A binder at this site faces a problem of mixed chemistry: it must cover a helical surface of glycine, alanine, methionine and tyrosine while satisfying nearby acidic side chains that are costly to remove from water. The target is a DUF4303 domain-containing protein from Pectobacteriaceae, and the binder is a 118-residue nanobody, numbered sequentially rather than by an antibody scheme. All structures and outcomes are computed, not measured.

Target sequence: MINLNIDRVASCFVRQIERAASVFSSHAENREVYAFCLDLDIENGGCRVSWNTQEAFDATLAEYRQQENRHSALDIDSVSGIKYNSGDFSFHLDELDDDDDGLAQALGDIMDQLGALYGEKGAEFYQQYYQSVVEKEIVSCAAGAIRQAQTALARFNQHADFIAFVTLHDADDDRLLSIMRQTVDDALLAKIFS

Starting nanobody: QVQLQESGGGLVQAGGSLRLSCAASGTTFKKNIMGWYRQAPGKERELVAGIGRQGGANYADSVKSRFTISRDNAKNTVYLQMNSLKPEDTAVYYCAAARSYLKGFQYWGQGTQVTVSS

Folding the sequences together gives this model.
Amino acid sequence: MINLNIDRVASCFVRQIERAASVFSSHAENREVYAFCLDLDIENGGCRVSWNTQEAFDATLAEYRQQENRHSALDIDSVSGIKYNSGDFSFHLDELDDDDDGLAQALGDIMDQLGALYGEKGAEFYQQYYQSVVEKEIVSCAAGAIRQAQTALARFNQHADFIAFVTLHDADDDRLLSIMRQTVDDALLAKIFS
Amino acid sequence: QVQLQESGGGLVQAGGSLRLSCAASGTTFKKNIMGWYRQAPGKERELVAGIGRQGGANYADSVKSRFTISRDNAKNTVYLQMNSLKPEDTAVYYCAAARSYLKGFQYWGQGTQVTVSS
């Protein structure tokens, strides 16, 4: 059994949210924040903390619409579309050194323990255990941190339809939406993604 | 891109010790998991030891308690201390690197020969 040390991991996520809120609370562009995201890179011990404002989104969309070489219609409003894709957000918490004693170390310790299962039980078992246990628990932990950190998130001057959510690199839209439901109620998701 | 160069191999009597080193060049050594593999003539390459980014080590049963893997991120180097060597440890030893166990080891050194005489 792997010791996930969920309390330590949760504390790290909460601190990341608190830092993002602290950095942005006095920022001149702190208005109409519509999205906040924990974008997890569990295997590499990372999390990209990102958020966006309505004004920043409008500017990004205008830039996309001015590009002559676009060969397909813009996907704006889907779960992975421009509006809610964290890669298109304009604001990010500064990346920490990977040797920081915080989140990178906490996730690294988990991944080192899973590494022992790779040596004992092989690659197929490792992959299944990662997907069914480690990834699931860390996603749930990050979602819990968002629910816990609502006072910090309130320091963003929020749009009426503000959402805070967890995402994973390379997840399909159904998986992403399932994860968003851990922090965003179904009525709001239906309104945003109708 | 990671380039790996092993050193420290050689001939040793049974019961002796050797320390292998693997110098890495290229970016992001500290973000890699590192491993030592070995291949005896006529056999498949097998994992000997692995070490994660935080130093958590794992070992093949055949070398457990006799071998120690370690890493020095400041020197971009991984080590394999081999004690109580046996003739069956004779093999070419390879250093390997990966970002994740999920995708397997993608970067390999040229190998260093270890020969244990009885």

Initially, the nanobody's CDR2 loop lies mainly against target Gly108, Asp112 and Ala116, while CDR3 reaches Glu43, Asn44 and the helical surface around Tyr118 and Tyr126. Each design is compared with the working design, the best so far. Mutations are always in the binder.

The first design changes glycine 52 to lysine, asparagine 58 to histidine and leucine 102 to phenylalanine. In CDR2, Gly52 grazes target Asp112 and Asn58 rests on Ala116; in CDR3, Leu102 lies against target Glu43, Tyr126, Gln127 and Tyr130. As a variant of the working design, this is a weaker predicted binder. No reliable complex emerges, and the three effects cannot be separated.

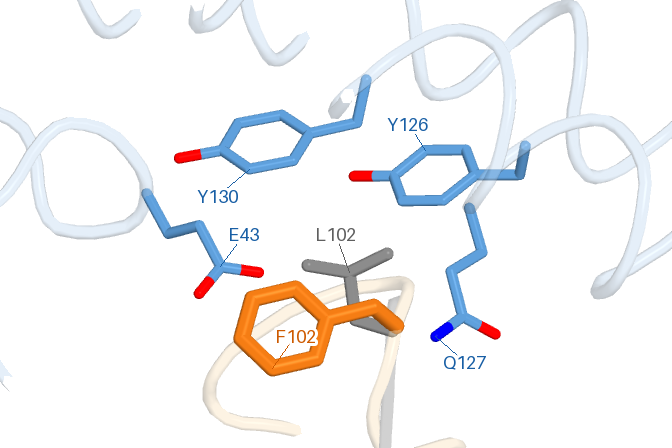
Leucine 102 (gray) to phenylalanine (orange), overlaid on the earlier pose, with target Glu43, Tyr126, Gln127 and Tyr130 in blue. These views use one predicted model apiece and draw its polar contacts as dashes; only those that persist from model to model count as bonds in the text.

The next design takes arginine 53 to glutamate and tyrosine 101 to arginine. Arg53 touches target Asn44 and hydrogen-bonds to the Glu43 backbone and, through its own backbone, to Asp112. Tyr101 covers target Gly115, Tyr118 and Tyr126. Scored against the working design, its predicted binding is far worse. The placement is uncertain; adding an acid near target acids and losing an aromatic ring could both contribute.

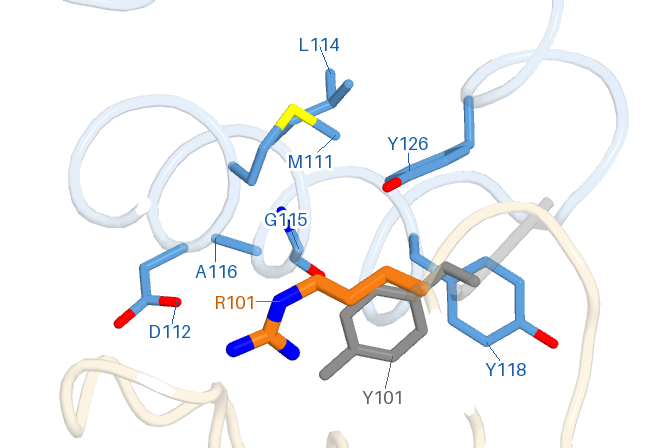
Tyrosine 101 to arginine, overlaid on the earlier pose near target Gly115, Tyr118 and Tyr126.

Leucine 102 to tyrosine, alone, replaces the side chain lying among target Glu43, Tyr126, Gln127 and Tyr130. It is a large predicted loss for binding. No dependable pose results. Together with the phenylalanine design, this suggests too little room for a ring.

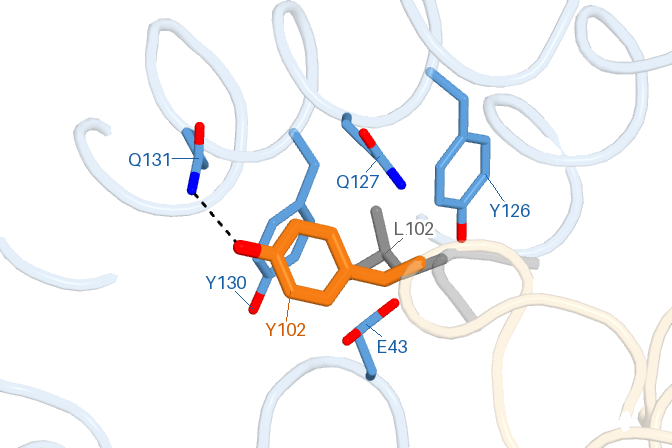
Leucine 102 to tyrosine beside target Glu43, Tyr126, Gln127 and Tyr130.

Arginine 99 to lysine alters a CDR3 residue that hydrogen-bonds to target Asn44. Versus the working design, it is predicted to bind better, and it is carried forward. Lys99 only brushes target Glu43 and Asn44, so its own contacts do not explain the gain. A slimmer cation may let neighboring residues settle more favorably.

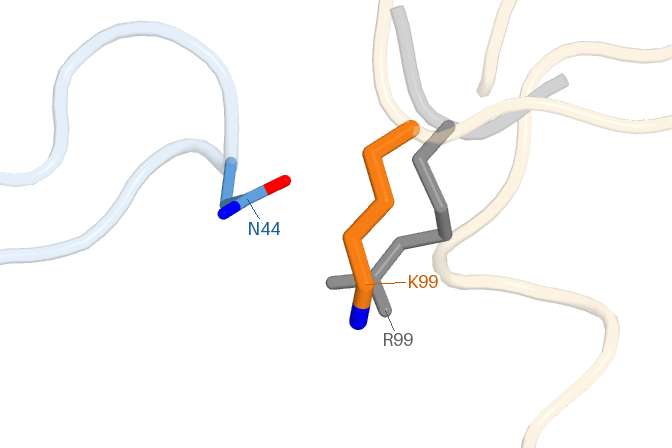
Arginine 99 to lysine beside target Asn44.

Another design combines glutamine 54 to tyrosine, lysine 99 to arginine and tyrosine 101 to tryptophan. Gln54 touches target Gly108 and Asp112, bonding to the latter through its backbone; Lys99 brushes Glu43 and Asn44, and Tyr101 covers Gly115, Tyr118 and Tyr126. The variant is expected to be a much weaker binder. It has no trustworthy pose. Undoing the previous gain probably contributes, and either new ring may crowd the interface.

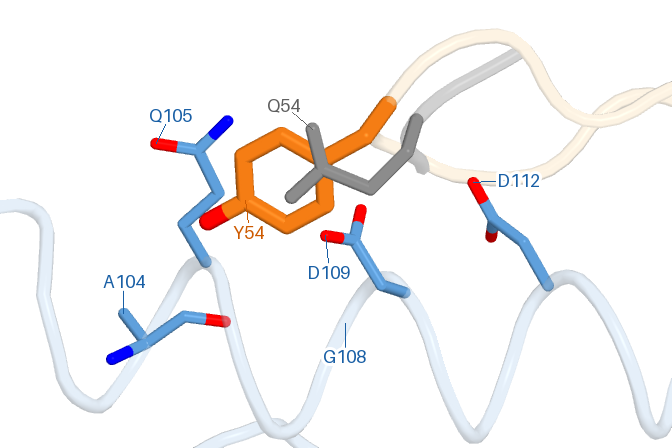
Glutamine 54 to tyrosine near target Gln105, Gly108 and Asp112.

Asparagine 58 to phenylalanine replaces a residue that now hydrogen-bonds to the backbone of target Gly115 and Gly119 and also touches Ala116 and Tyr118. Its computed binding is judged about equivalent, and the working design stands. Phe58 covers the same residues without the hydrogen bonds. Binder Tyr101 gains a backbone bond to target Glu43, and binder Phe105 replaces Leu47 against Tyr118. Glycines leave the helix face open, so ring packing plausibly offsets the lost bonds.

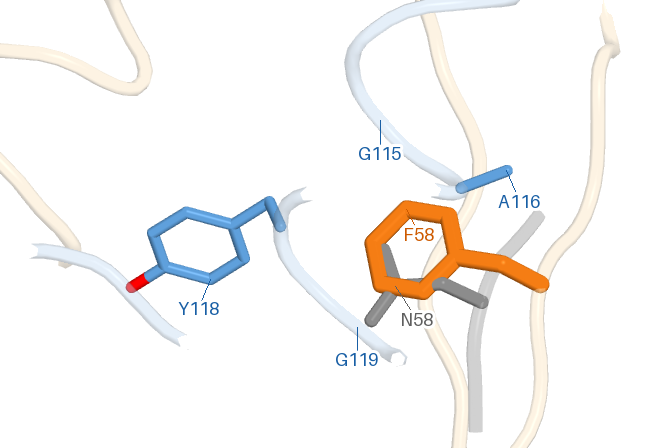
Asparagine 58 to phenylalanine against target Gly115, Ala116, Tyr118 and Gly119.

Arginine 53 to tyrosine, glycine 56 to arginine and leucine 102 to tyrosine come together next. Arg53 bonds to target Glu43, Asn44 and Asp112, the Gly56 backbone bonds to Asp112, and Leu102 retains its contacts around Tyr130. The combination is a large predicted loss. The complex is poorly defined. Tyr102 was already damaging alone, so little can be inferred about the other mutations.

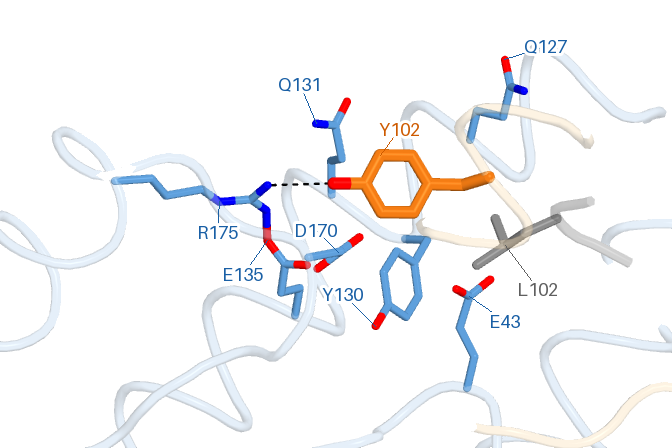
Leucine 102 to tyrosine near target Glu43, Gln127 and Tyr130.

Arginine 53 to tryptophan is then paired with lysine 99 to phenylalanine, replacing both cations beside target Glu43 and Asn44. Versus the working design, the pair binds worse in the prediction. Trp53 rests on target Gly108 without the arginine's hydrogen bonds, and Phe99 scarcely reaches Asn44. This polar, acidic loop probably prefers cationic hydrogen-bond donors to rings, although neither mutation is isolated.

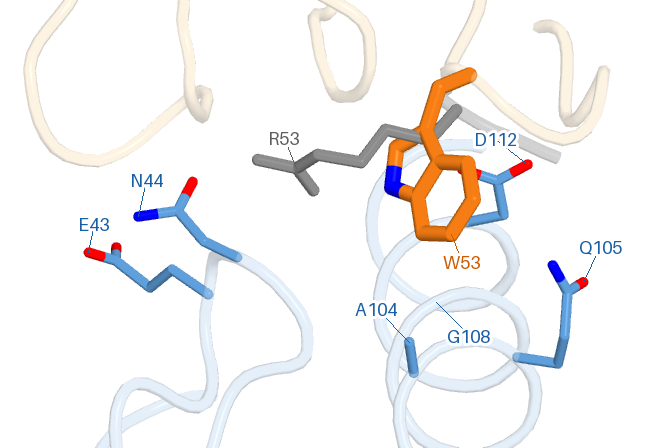
Arginine 53 to tryptophan near target Glu43, Asn44, Gly108 and Asp112.

The following design changes asparagine 58 to phenylalanine, serine 100 to threonine and leucine 102 to serine. Asn58 bonds to the target helix at Gly115 and Gly119, Ser100 bonds to Glu43, and Leu102 touches Glu43, Tyr126, Gln127 and Tyr130. This variant is a stronger predicted binder, and all three mutations enter the working design.

Phe58 lies on target Gly115, Ala116 and Gly119, while Thr100 touches Glu43. Ser102 bonds to target Glu43 through both backbone and side chain, and also to Gln127. Elsewhere, binder Arg53 gains a bond to the target Asn44 backbone, and Phe105 again replaces Leu47 against Tyr118. Since Phe58 alone was neutral, the CDR3 mutations probably matter, perhaps because a small hydroxyl satisfies the carboxylate without crowding it.

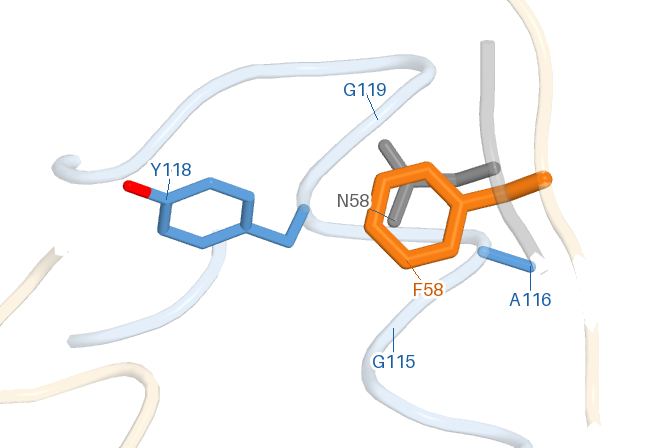
Asparagine 58 to phenylalanine beside target Gly115, Ala116, Tyr118 and Gly119.

Glycine 55 to alanine, tyrosine 101 to threonine and phenylalanine 105 to tyrosine are made together. The Gly55 backbone bonds to target Asp112, Tyr101 covers Gly115, Tyr118 and Tyr126, and Phe105 in CDR3 meets Tyr118. Computed binding is judged far worse. No credible pose is obtained. Threonine probably cannot cover the tyrosine's footprint, but either other mutation could be responsible.

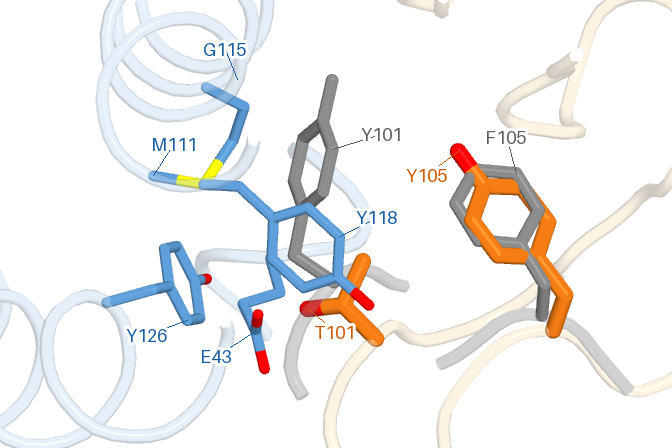
Tyrosine 101 to threonine and phenylalanine 105 to tyrosine, overlaid on the earlier pose near target Gly115, Tyr118 and Tyr126.

Glycine 52 to phenylalanine adds a side chain where the binder only grazes target Asp112. The mutation is a large predicted loss for binding. The nanobody is no longer placed reliably, suggesting that the space beside this carboxylate cannot accept a bulky nonpolar group.

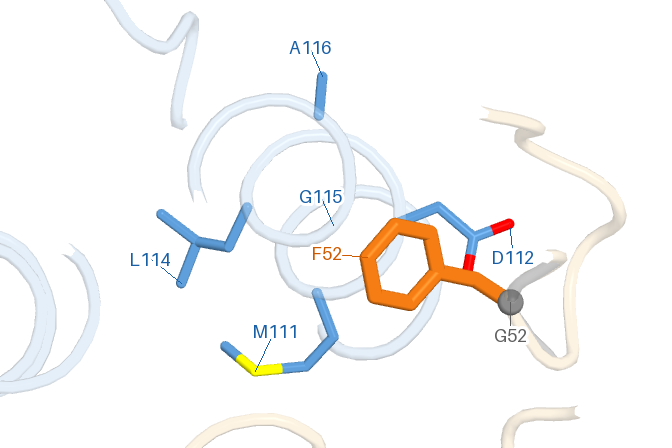
Glycine 52 to phenylalanine, overlaid on the earlier pose near target Met111, Asp112 and Gly115.

Glutamine 54 to tyrosine returns on its own. Gln54 now hydrogen-bonds to target Gln105 in addition to its Gly108 and Asp112 contacts. Versus the working design, the variant is expected to bind worse. Tyr54 touches target Gln105 and Gly108 and keeps the backbone bond to Asp112, but loses the bond to Gln105. Although binder Arg53 gains a bond to Asn44, a flexible amide appears to suit position 54 better.

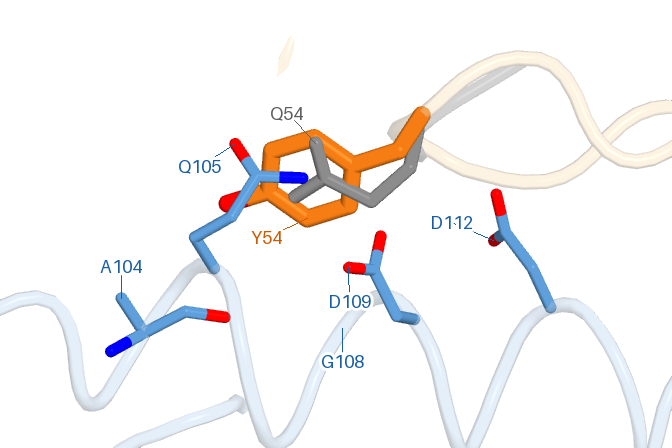
Glutamine 54 to tyrosine beside target Gln105, Gly108 and Asp112.

Glycine 52 to asparagine revisits the position that grazes target Asp112. The variant is a roughly equal binder in the prediction and is not retained. The pose shifts, with Asn52 touching target Met111 and bonding to Asp112. Binder Tyr37, in the framework, bonds to target Tyr118, Arg53 forms a salt bridge with Asp41, and Gln54 moves from Gly108 to Met111. However, Arg53 loses its bonds to the Asn44 backbone and Asp112, so gains and losses seem to cancel.

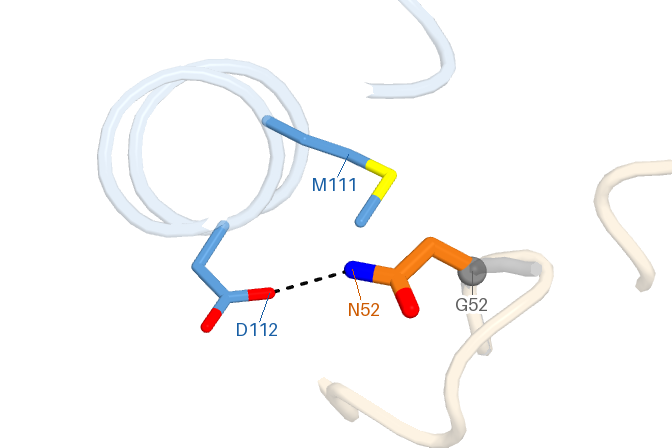
Glycine 52 to asparagine beside target Met111 and Asp112, with the old binder overlaid on the new pose.

Glycine 104 to arginine alters a CDR3 residue in marginal contact with target Tyr118. Scored against the working design, its predicted binding is far worse. No reliable structure shows why; the loop may need glycine's small size or backbone freedom.

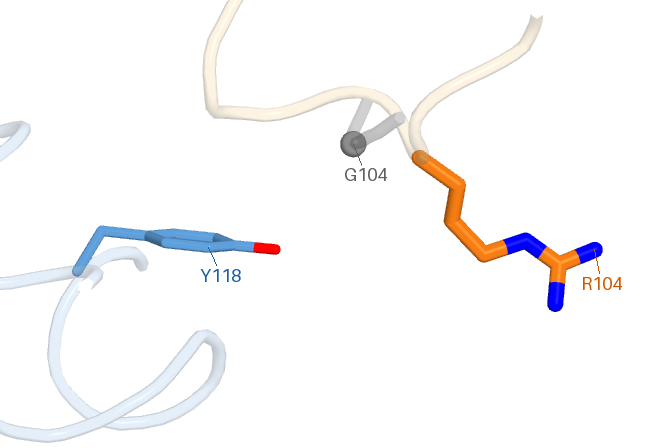
Glycine 104 to arginine near target Tyr118.

Glycine 56 to serine accompanies phenylalanine 105 to histidine. The Gly56 backbone bonds to target Asp112, and Phe105 rests against Tyr118. The pair is a large computed loss for binding. Ser56 keeps the backbone bond and adds a side-chain bond to Asp112, whereas His105 makes no consistent target contact. Lost aromatic packing is a plausible cause, though serine may also strain the CDR2 turn.

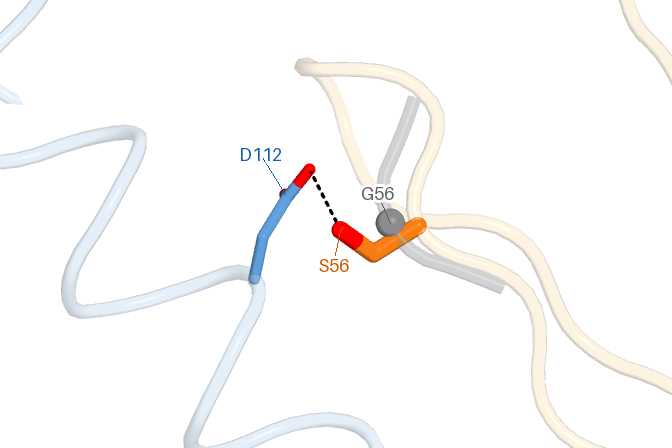
Glycine 56 to serine beside target Asp112.

Lysine 31 to leucine is combined with glycine 52 to asparagine. Lys31, in CDR1, skims target Asp98, as Gly52 does Asp112. Versus the working design, this pair is predicted to bind better, and both mutations are kept.

Asn52 again touches target Met111 and bonds to Asp112, and binder Tyr37 bonds to Tyr118. Binder Asn32 now reaches target Asn44 and Arg53 reaches Met111, while Arg53 and Gln54 lose their backbone bonds to Asp112. Because Asn52 alone was neutral, Leu31 appears to matter, yet it has no stable target contact. It may act indirectly by repositioning CDR1.

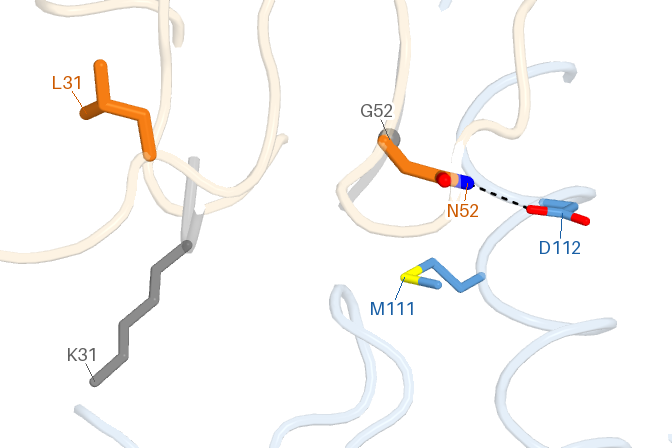
Glycine 52 to asparagine and lysine 31 to leucine, with target Met111 and Asp112 and the old binder overlaid on the new pose.

This design is the overall best, with a confidently modelled interface and far better predicted binding than the start. It carries Leu31, Asn52, Phe58, Lys99, Thr100 and Ser102.

Final nanobody: QVQLQESGGGLVQAGGSLRLSCAASGTTFKLNIMGWYRQAPGKERELVAGINRQGGAFYADSVKSRFTISRDNAKNTVYLQMNSLKPEDTAVYYCAAAKTYSKGFQYWGQGTQVTVSS

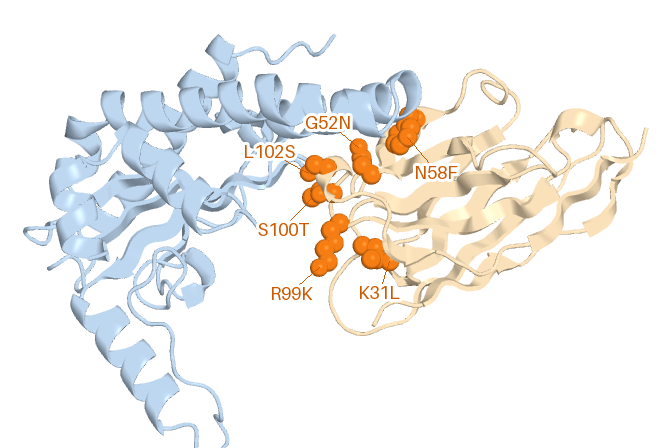
The final complex, with the target pale blue, the binder pale orange and the mutated side chains as orange spheres.

The predictions favor a binder that gives the target's acids compact polar partners and covers its open helix face with rings. Target Glu43 is served by binder Thr100, Ser102 and the Tyr101 backbone, and Asn44 by Arg53 and Lys99, with lysine preferred over arginine at 99. Target Met111 and Asp112 suit the amides of binder Asn52 and Gln54, with Asn52 helping only alongside Leu31. The surface from target Gly115 to Tyr126 is covered by binder Phe58, Tyr101 and Phe105, although asparagine serves about equally at 58.

The predictions argue against phenylalanine at binder position 52, tyrosine at 54 or 102, and arginine at 104. Replacing Arg53, Gly55, Gly56, Tyr101 or Phe105 also appears unfavorable, but that evidence comes only from combined mutations.